A nanobody against an Fe-S metabolism associated domain protein

The starting design is a 114-residue nanobody that sits against a largely helical surface of its target, an Fe-S metabolism associated domain protein from Microbacteriaceae. Every effect on binding described here is computed, as is every structure, and none is measured.

Target: MEECQSPVFMFVEVVDGDVHVHAQAPAEAPTSRGFASILAQGLEGLPAEEVLAVPDDYPSTIGLDAAVSPLRMRGMTAMLGRVKRQVRERLAG

Starting design: QVQLQESGGGLVQAGGSLRLSCAASGSDLSNAAMGWYRQAPGKQREFVAISATKGTRYAGSVKGRFTISRDNAKNTVYLQMNSLEPEDTAVYYCNVLLDDDFYWGQGTQVTVSA

Modelled complex:
Amino acid sequence: MEECQSPVFMFVEVVDGDVHVHAQAPAEAPTSRGFASILAQGLEGLPAEEVLAVPDDYPSTIGLDAAVSPLRMRGMTAMLGRVKRQVRERLAG
Amino acid sequence: QVQLQESGGGLVQAGGSLRLSCAASGSDLSNAAMGWYRQAPGKQREFVAISATKGTRYAGSVKGRFTISRDNAKNTVYLQMNSLEPEDTAVYYCNVLLDDDFYWGQGTQVTVSA
């Protein structure tokens, strides 16, 4: 529970093995909306196994840590973890 | 504070190309991520592409068709849009991410006709 409060709802579907990510954030959280969209749109349409293989430090691999605080980086990592968890759940059943 | 000015939008037929430009000013942008979002009618503003200090990422819907590039000497980011489809029709917004804040341009309309 150390990440910034996660006001983002994320709903993940797996259709024919491909991941579809739907993210919603409240209007009063525009920064969270921007980050959620980077993640959701960046993973959209990828095979489930490819999404699960995305490194947990994905935002740092492109250097986003230079532009945002460690708290925001942890929030993005947590959002990725929530997507991966839902992908696994959809694959299991 | 960061000021952004987009240009290069317009009307193009499906299969065509456009190049968007966005000049940024008002702050030291050496640590900034610069990118593009778009908003189609009735939809939320959505991520398209971002160029950060170590790399780039794209929305899945544009990967392979769009290319972001950056000229740090001019504080300018570009979006080369190829193989355009009617579904790419939207207002395209330049953005800068710096010090935990998103900064936005005014938007430029891109319309792709069948």
């Amino acid at each position: 529970m150390e990440e910034c409060q996660s006001p983002v709802f994320m709903f993940v579907e797996v259709v024919d093995g491909d991941v579809h990510v739907h993210a919603q954030a409240p209007a009063e959280a525009p920064t969270s909306r921007g980050f959620a969209s980077i993640l959701a749109q960046g993973l959209e349409g990828l095979p489930a196994e490819e999404v699960l293989a995305v490194p947990d430090d994905y935002p740092s691999t492109i250097g986003l840590d230079a532009a945002v605080s460690p708290l925001r980086m942890r929030g993005m990592t947590a959002m990725l973890g929530r997507v991966k968890r839902q992908v696994r759940e959809r694959l299991a059943g | 504070q960061v000021q952004l000015q987009e240009s290069g939008g317009g009307l193009v037929q499906a299969g065509g190309s456009l190049r968007l430009s966005c000049a940024a000013s008002g702050s030291d942008l050496s640590n900034a991520a610069m990118g593009w979002y778009r908003q189609a009618p009735g939809k939320q503003r959505e991520f398209v592409a971002i160029s950060a200090t170590k790399g780039t990422r794209y929305a899945g819907s544009v990967k392979g068709r769009f290319t972001i590039s950056r000229d740090n000497a001019k504080n300018t980011v570009y979006l080369q849009m190829n193989s355009l489809e009617p579904e790419d029709t939207a207002v395209y917004y330049c953005n800068v991410l710096l010090d935990d804040d998103f900064y936005w341009g005014q938007g430029t309309q891109v319309t792709v006709s069948a």

Numbering is sequential along each chain rather than by an antibody scheme. The binder's CDR1 touches target Ala66, while CDR2 forms backbone hydrogen bonds with target Ile62. Its framework lies against target Gly34, Ser37, Ile38 and Gln41, and CDR3 reaches from target Thr31 and Phe35 to Ala67, Val68, Ser69 and Arg72. Each mutant is made from and compared with the reference, the best binder so far.

1. Problem: What do p.Ile50Val in CDR2 and p.Asp100Trp in CDR3 do together? Solution: Predicted affinity falls sharply. Ile50 only grazes the target, whereas Asp100 hydrogen-bonds to target Ala67 and Ser69 and lies against Arg72. The mutant cannot be placed reliably. A bulky indole probably suits this polar site poorly, but either mutation could be responsible.

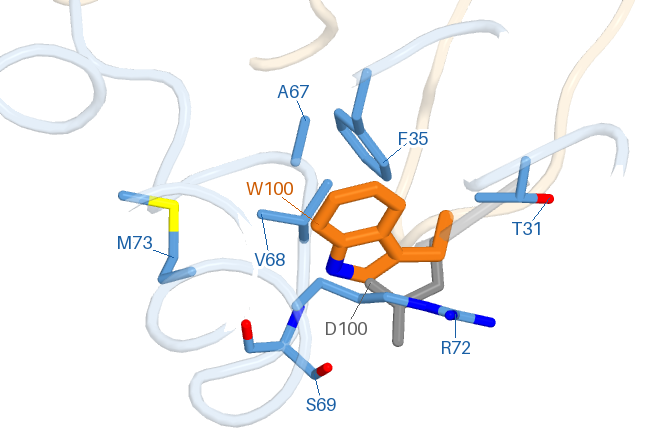
The p.Asp100Trp mutation, overlaid on the reference pose near target Ala67, Ser69 and Arg72, with the old side chain gray, the new one orange and target residues blue. In every panel, a dashed line is a polar contact in that particular model; a bond that most other predictions lack is treated as absent in the text.

2. Problem: Does p.Ser30Thr in CDR1 alter binding? Solution: Predicted affinity is essentially unchanged. Neither serine nor the slightly larger threonine keeps a lasting contact with the target, and the starting design remains the reference.

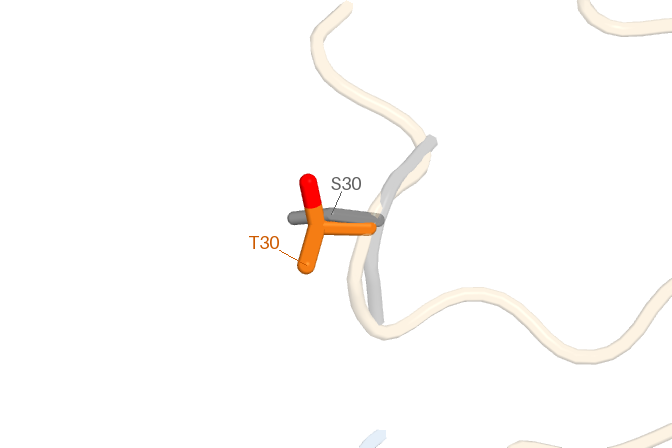
The p.Ser30Thr mutation, with no target residue close enough to draw.

3. Problem: How does CDR2 respond to p.Ile50Thr with p.Arg57Lys? Solution: The pair is expected to hurt binding. Ile50 brushes target Ile38, Ile62 and Leu64, but threonine reaches only Ile62. Lys57 keeps the positive charge and the contact with target Tyr58, trading Ile62 packing and a Thr61 hydrogen bond for contact with Gly42. Either set of losses could matter.

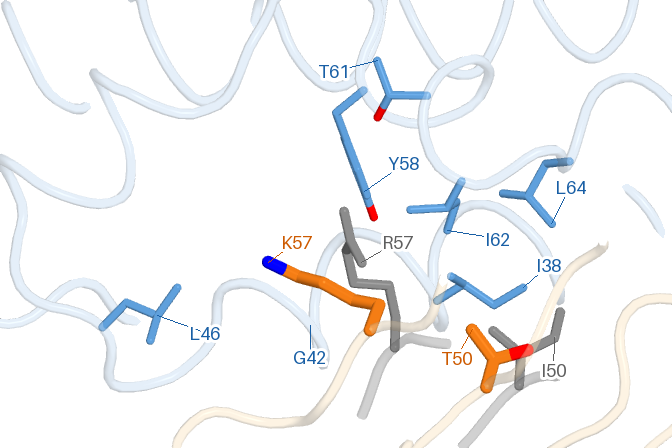
The p.Arg57Lys and p.Ile50Thr mutations near target Ile38, Tyr58, Thr61 and Ile62.

4. Problem: What follows from p.Gly55Leu and p.Thr56Lys in CDR2? Solution: This mutant is expected to be a weaker binder. Leu55 keeps glycine's backbone hydrogen bond to target Ile62 and adds packing there, while Lys56 loses threonine's faint touch. Nearby, binder Thr53 loses its backbone bond to Ile62, and binder Ala52 parts from target Leu64, suggesting that the larger residues distort the loop.

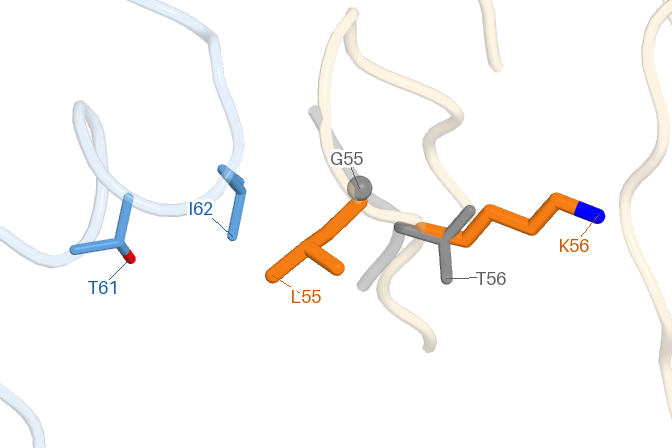
The p.Gly55Leu and p.Thr56Lys mutations beside target Thr61 and Ile62.

5. Problem: What is the effect of p.Leu97Ile with p.Asp99Gly in CDR3? Solution: Predicted affinity rises, and this mutant becomes the reference. Ile97 stays against target Phe35 but loses Val68, Gly99 preserves the backbone hydrogen bond to target Ala67, and binder Ala52 loses its packing with target Leu64. These contacts do not explain the gain, and neither mutation can be credited alone.

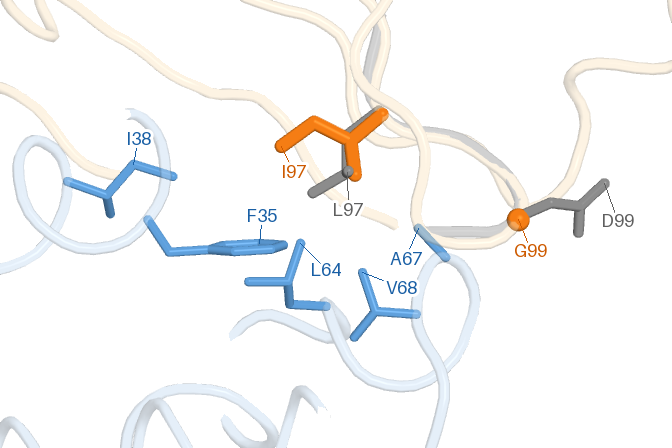
The p.Leu97Ile and p.Asp99Gly mutations near target Phe35, Ala67 and Val68.

6. Problem: Does p.Tyr58Phe in the binder's CDR2 matter? Solution: It is expected to make little difference, and is not kept. With or without its hydroxyl, the ring only skims target Gln41 and Gly42.

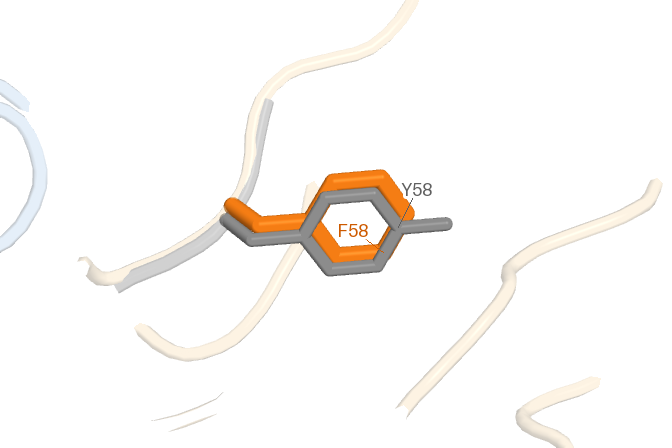
The p.Tyr58Phe mutation, with no target residue within drawing range.

7. Problem: What does p.Ile50Thr in CDR2 do alone? Solution: It is expected to reduce affinity greatly. Isoleucine lightly touches target Ile38, Ile62 and Leu64, while the threonine mutant has no dependable placement. A smaller, polar residue probably covers this hydrophobic patch poorly. The contacts do not show why mutant 3, which has the same mutation in another background, suffers less.

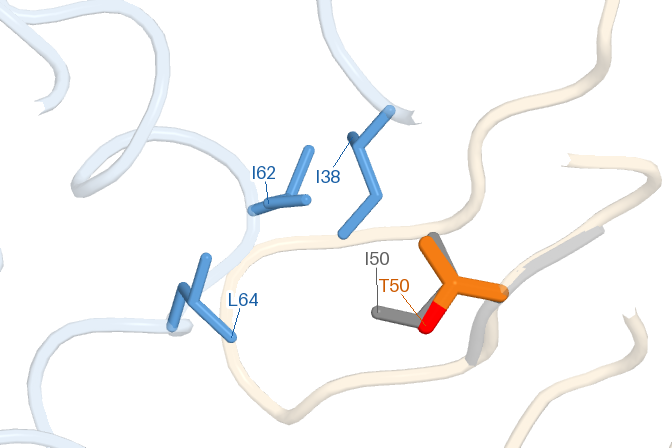
The p.Ile50Thr mutation, overlaid on the reference pose near target Ile38, Ile62 and Leu64.

8. Problem: How does p.Ile97Trp in CDR3 fare? Solution: Predicted affinity is much lower. Isoleucine rests on target Phe35, and tryptophan also reaches Gly34, Ile38, Leu64, Val68 and Met76. Binder Phe102 gains target Pro30, but binder Asp100 loses its Val68 contact and its hydrogen bonds to the target backbone at Ala67 and Ser69. The large ring seems to gain packing by displacing a more valuable part of the loop.

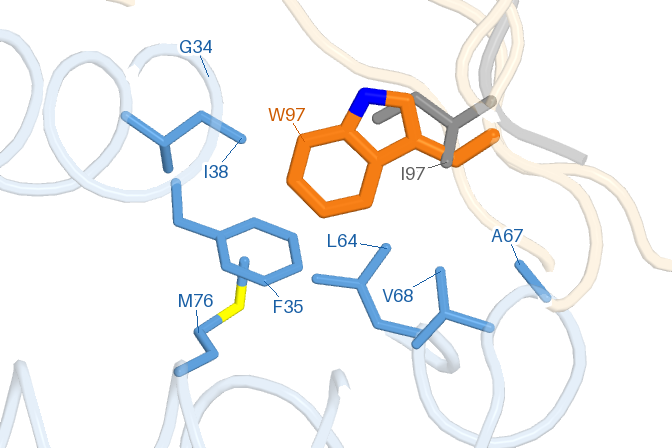
The p.Ile97Trp mutation among target Phe35, Ile38, Leu64, Val68 and Met76.

9. Problem: What happens with p.Leu98Ile and p.Asp100Gln in CDR3? Solution: Together they are expected to hurt binding badly. Either residue at 98 just grazes target Ala67. Gln100 retains target Arg72 but loses Val68 and the hydrogen bonds to Ala67 and Ser69, while packing also shifts around binder Tyr37, Ala52 and Arg57. Losing a short, negative side chain beside arginine is a plausible cause, though it is not isolated.

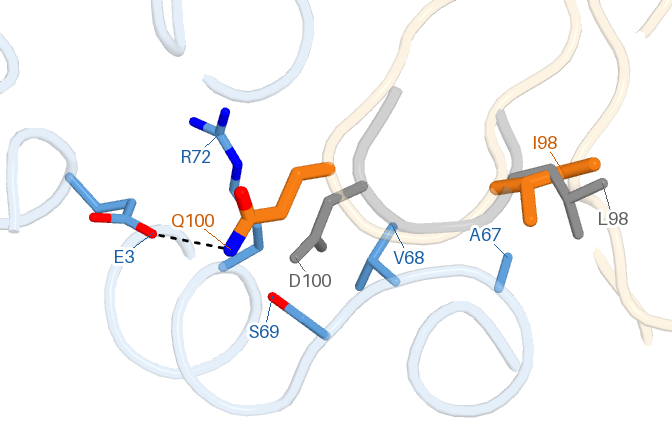
The p.Asp100Gln and p.Leu98Ile mutations near target Ala67, Val68, Ser69 and Arg72.

10. Problem: What does p.Phe102Pro in CDR3 change? Solution: Predicted affinity falls steeply. Phenylalanine covers target Thr31, Gly34 and Phe35, whereas proline scarcely reaches Thr31 and Phe35. Binder Tyr37 and Glu46 also lose packing against target Gly34 and Gln41, respectively. Removing the aromatic surface probably costs contact, and proline's constrained backbone may add strain.

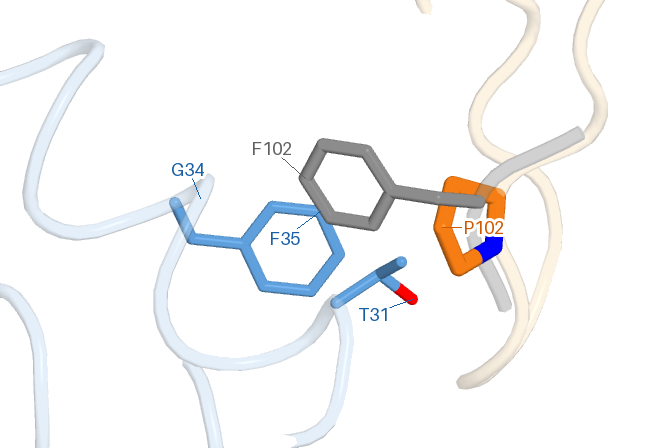
The p.Phe102Pro mutation beside target Thr31, Gly34 and Phe35.

11. Problem: How does p.Ala59Phe in CDR2 compare with the reference? Solution: The mutant is expected to be a far weaker binder. Phenylalanine keeps alanine's contact with target Gln41 and adds Glu44. However, binder Gly60 loses its backbone hydrogen bond to Gln41, and binder Tyr37 and Phe47 lose packing with target Gly34 and Ser37. The ring may wedge the framework away.

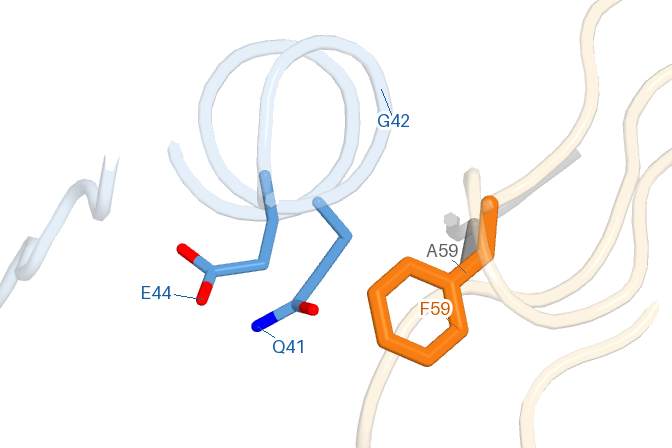
The p.Ala59Phe mutation near target Gln41, Gly42 and Glu44.

12. Problem: What results from p.Lys54Leu with p.Gly55Leu in CDR2? Solution: Predicted affinity is far lower. Both original residues form backbone hydrogen bonds with target Ile62, and Lys54 also lies against Ile62 and Gly63. The mutant's position is too uncertain to assign contacts. As in mutant 4, the loop may need glycine's flexibility, although p.Gly55Leu is not tested alone.

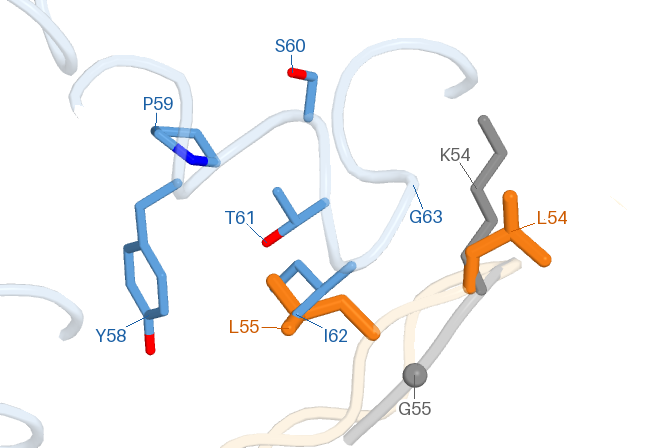
The p.Lys54Leu and p.Gly55Leu mutations, overlaid on the reference pose near target Thr61, Ile62 and Gly63.

13. Problem: What is the effect of p.Asn31Met in CDR1? Solution: It is expected to reduce affinity severely. Asparagine sits against target Ala66, while the longer, nonpolar methionine only brushes Ala66 and Ala67. So small a contact change does not readily explain so large a loss.

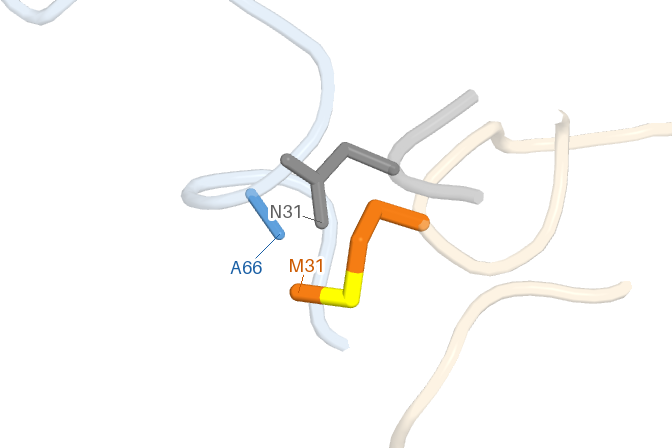
The p.Asn31Met mutation beside target Ala66.

14. Problem: How does p.Arg57Ser in CDR2 fare? Solution: It is expected to enhance affinity, and the mutant becomes the reference. Arginine here hydrogen-bonds to target Tyr58 and lies against both it and Ile62. Serine keeps the Tyr58 interactions and gives up Ile62, while binder Ala52 regains target Leu64. A compact polar side chain may let the loop settle more closely.

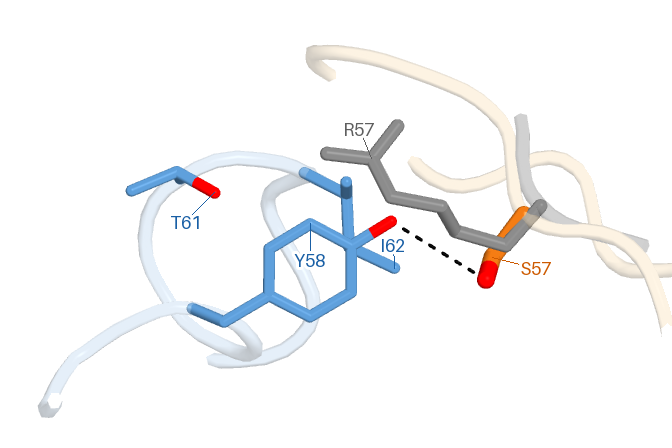
The p.Arg57Ser mutation near target Tyr58, Thr61 and Ile62.

15. Problem: What happens with p.Phe102Leu in CDR3? Solution: Predicted affinity falls. Leucine keeps phenylalanine's contacts with target Thr31 and Phe35 but misses Gly34. The penalty is milder than for proline, suggesting that hydrophobic bulk helps and a flat ring best covers the helix at this glycine.

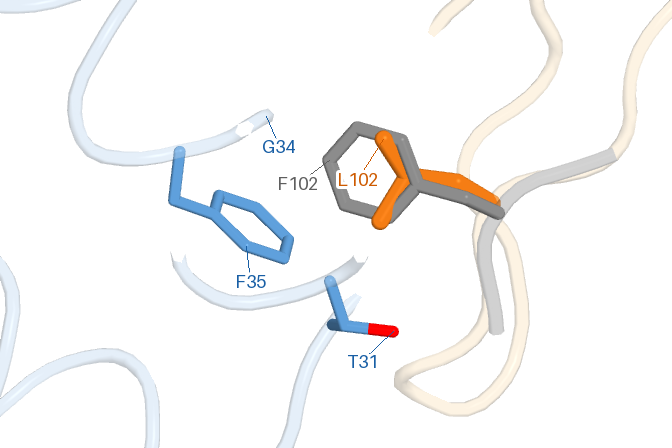
The p.Phe102Leu mutation beside target Thr31, Gly34 and Phe35.

16. Problem: Does p.Tyr58Leu in the binder's CDR2 alter binding? Solution: Predicted affinity stays about level, and the reference stands. Tyrosine skims target Gln41 and Gly42, and leucine only Gly42. Along with mutant 6, this suggests that the side chain contributes little.

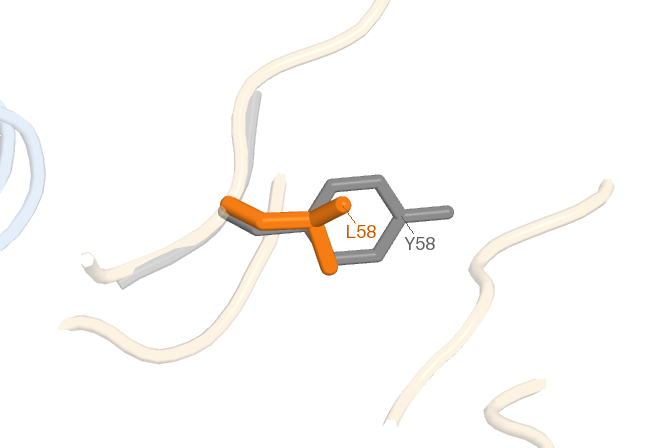
The p.Tyr58Leu mutation, with no target residue near enough to show.

The best design is mutant 14, which carries p.Arg57Ser, p.Leu97Ile and p.Asp99Gly. Its interface is modelled with confidence, and its predicted affinity is much higher than that of the starting design.

Final design: QVQLQESGGGLVQAGGSLRLSCAASGSDLSNAAMGWYRQAPGKQREFVAISATKGTSYAGSVKGRFTISRDNAKNTVYLQMNSLEPEDTAVYYCNVILGDDFYWGQGTQVTVSA

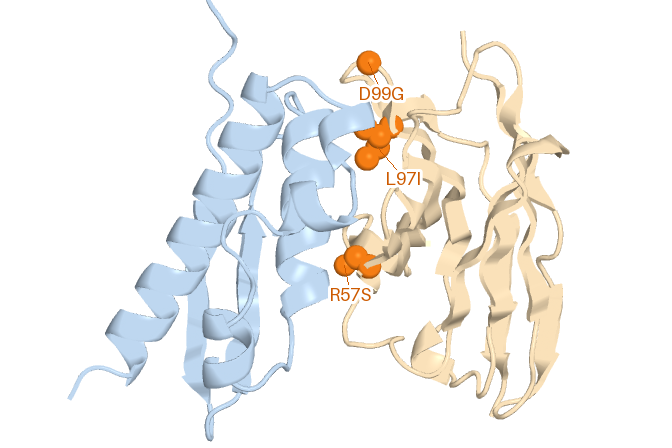
The final complex, with the target pale blue, the binder pale orange and side chains that differ from the start as orange spheres.

Against this target, the predictions favor preserving backbone hydrogen bonds from binder residues 53 to 55 to target Ile62, from binder Gly60 to target Gln41, and from binder residues 99 and 100 to target Ala67. Framework Tyr37 and Phe47 supply aromatic packing along the target helix. The preferred binder side chains are a short acid at 100 beside target Ser69 and Arg72, an aromatic ring at 102 over target Gly34, hydrophobic isoleucine at 50, asparagine at 31 and small, polar serine at 57. Ile97 and Gly99 are favored as a pair, while binder positions 30 and 58 tolerate the changes tried.

The predictions argue against bulky rings at binder positions 59 and 97, threonine at 50, methionine at 31, loss of the ring at 102 and, less certainly, replacing Gly55 or Asp100. Extra packing is not expected to help when it costs the hydrogen bonds to the target's backbone.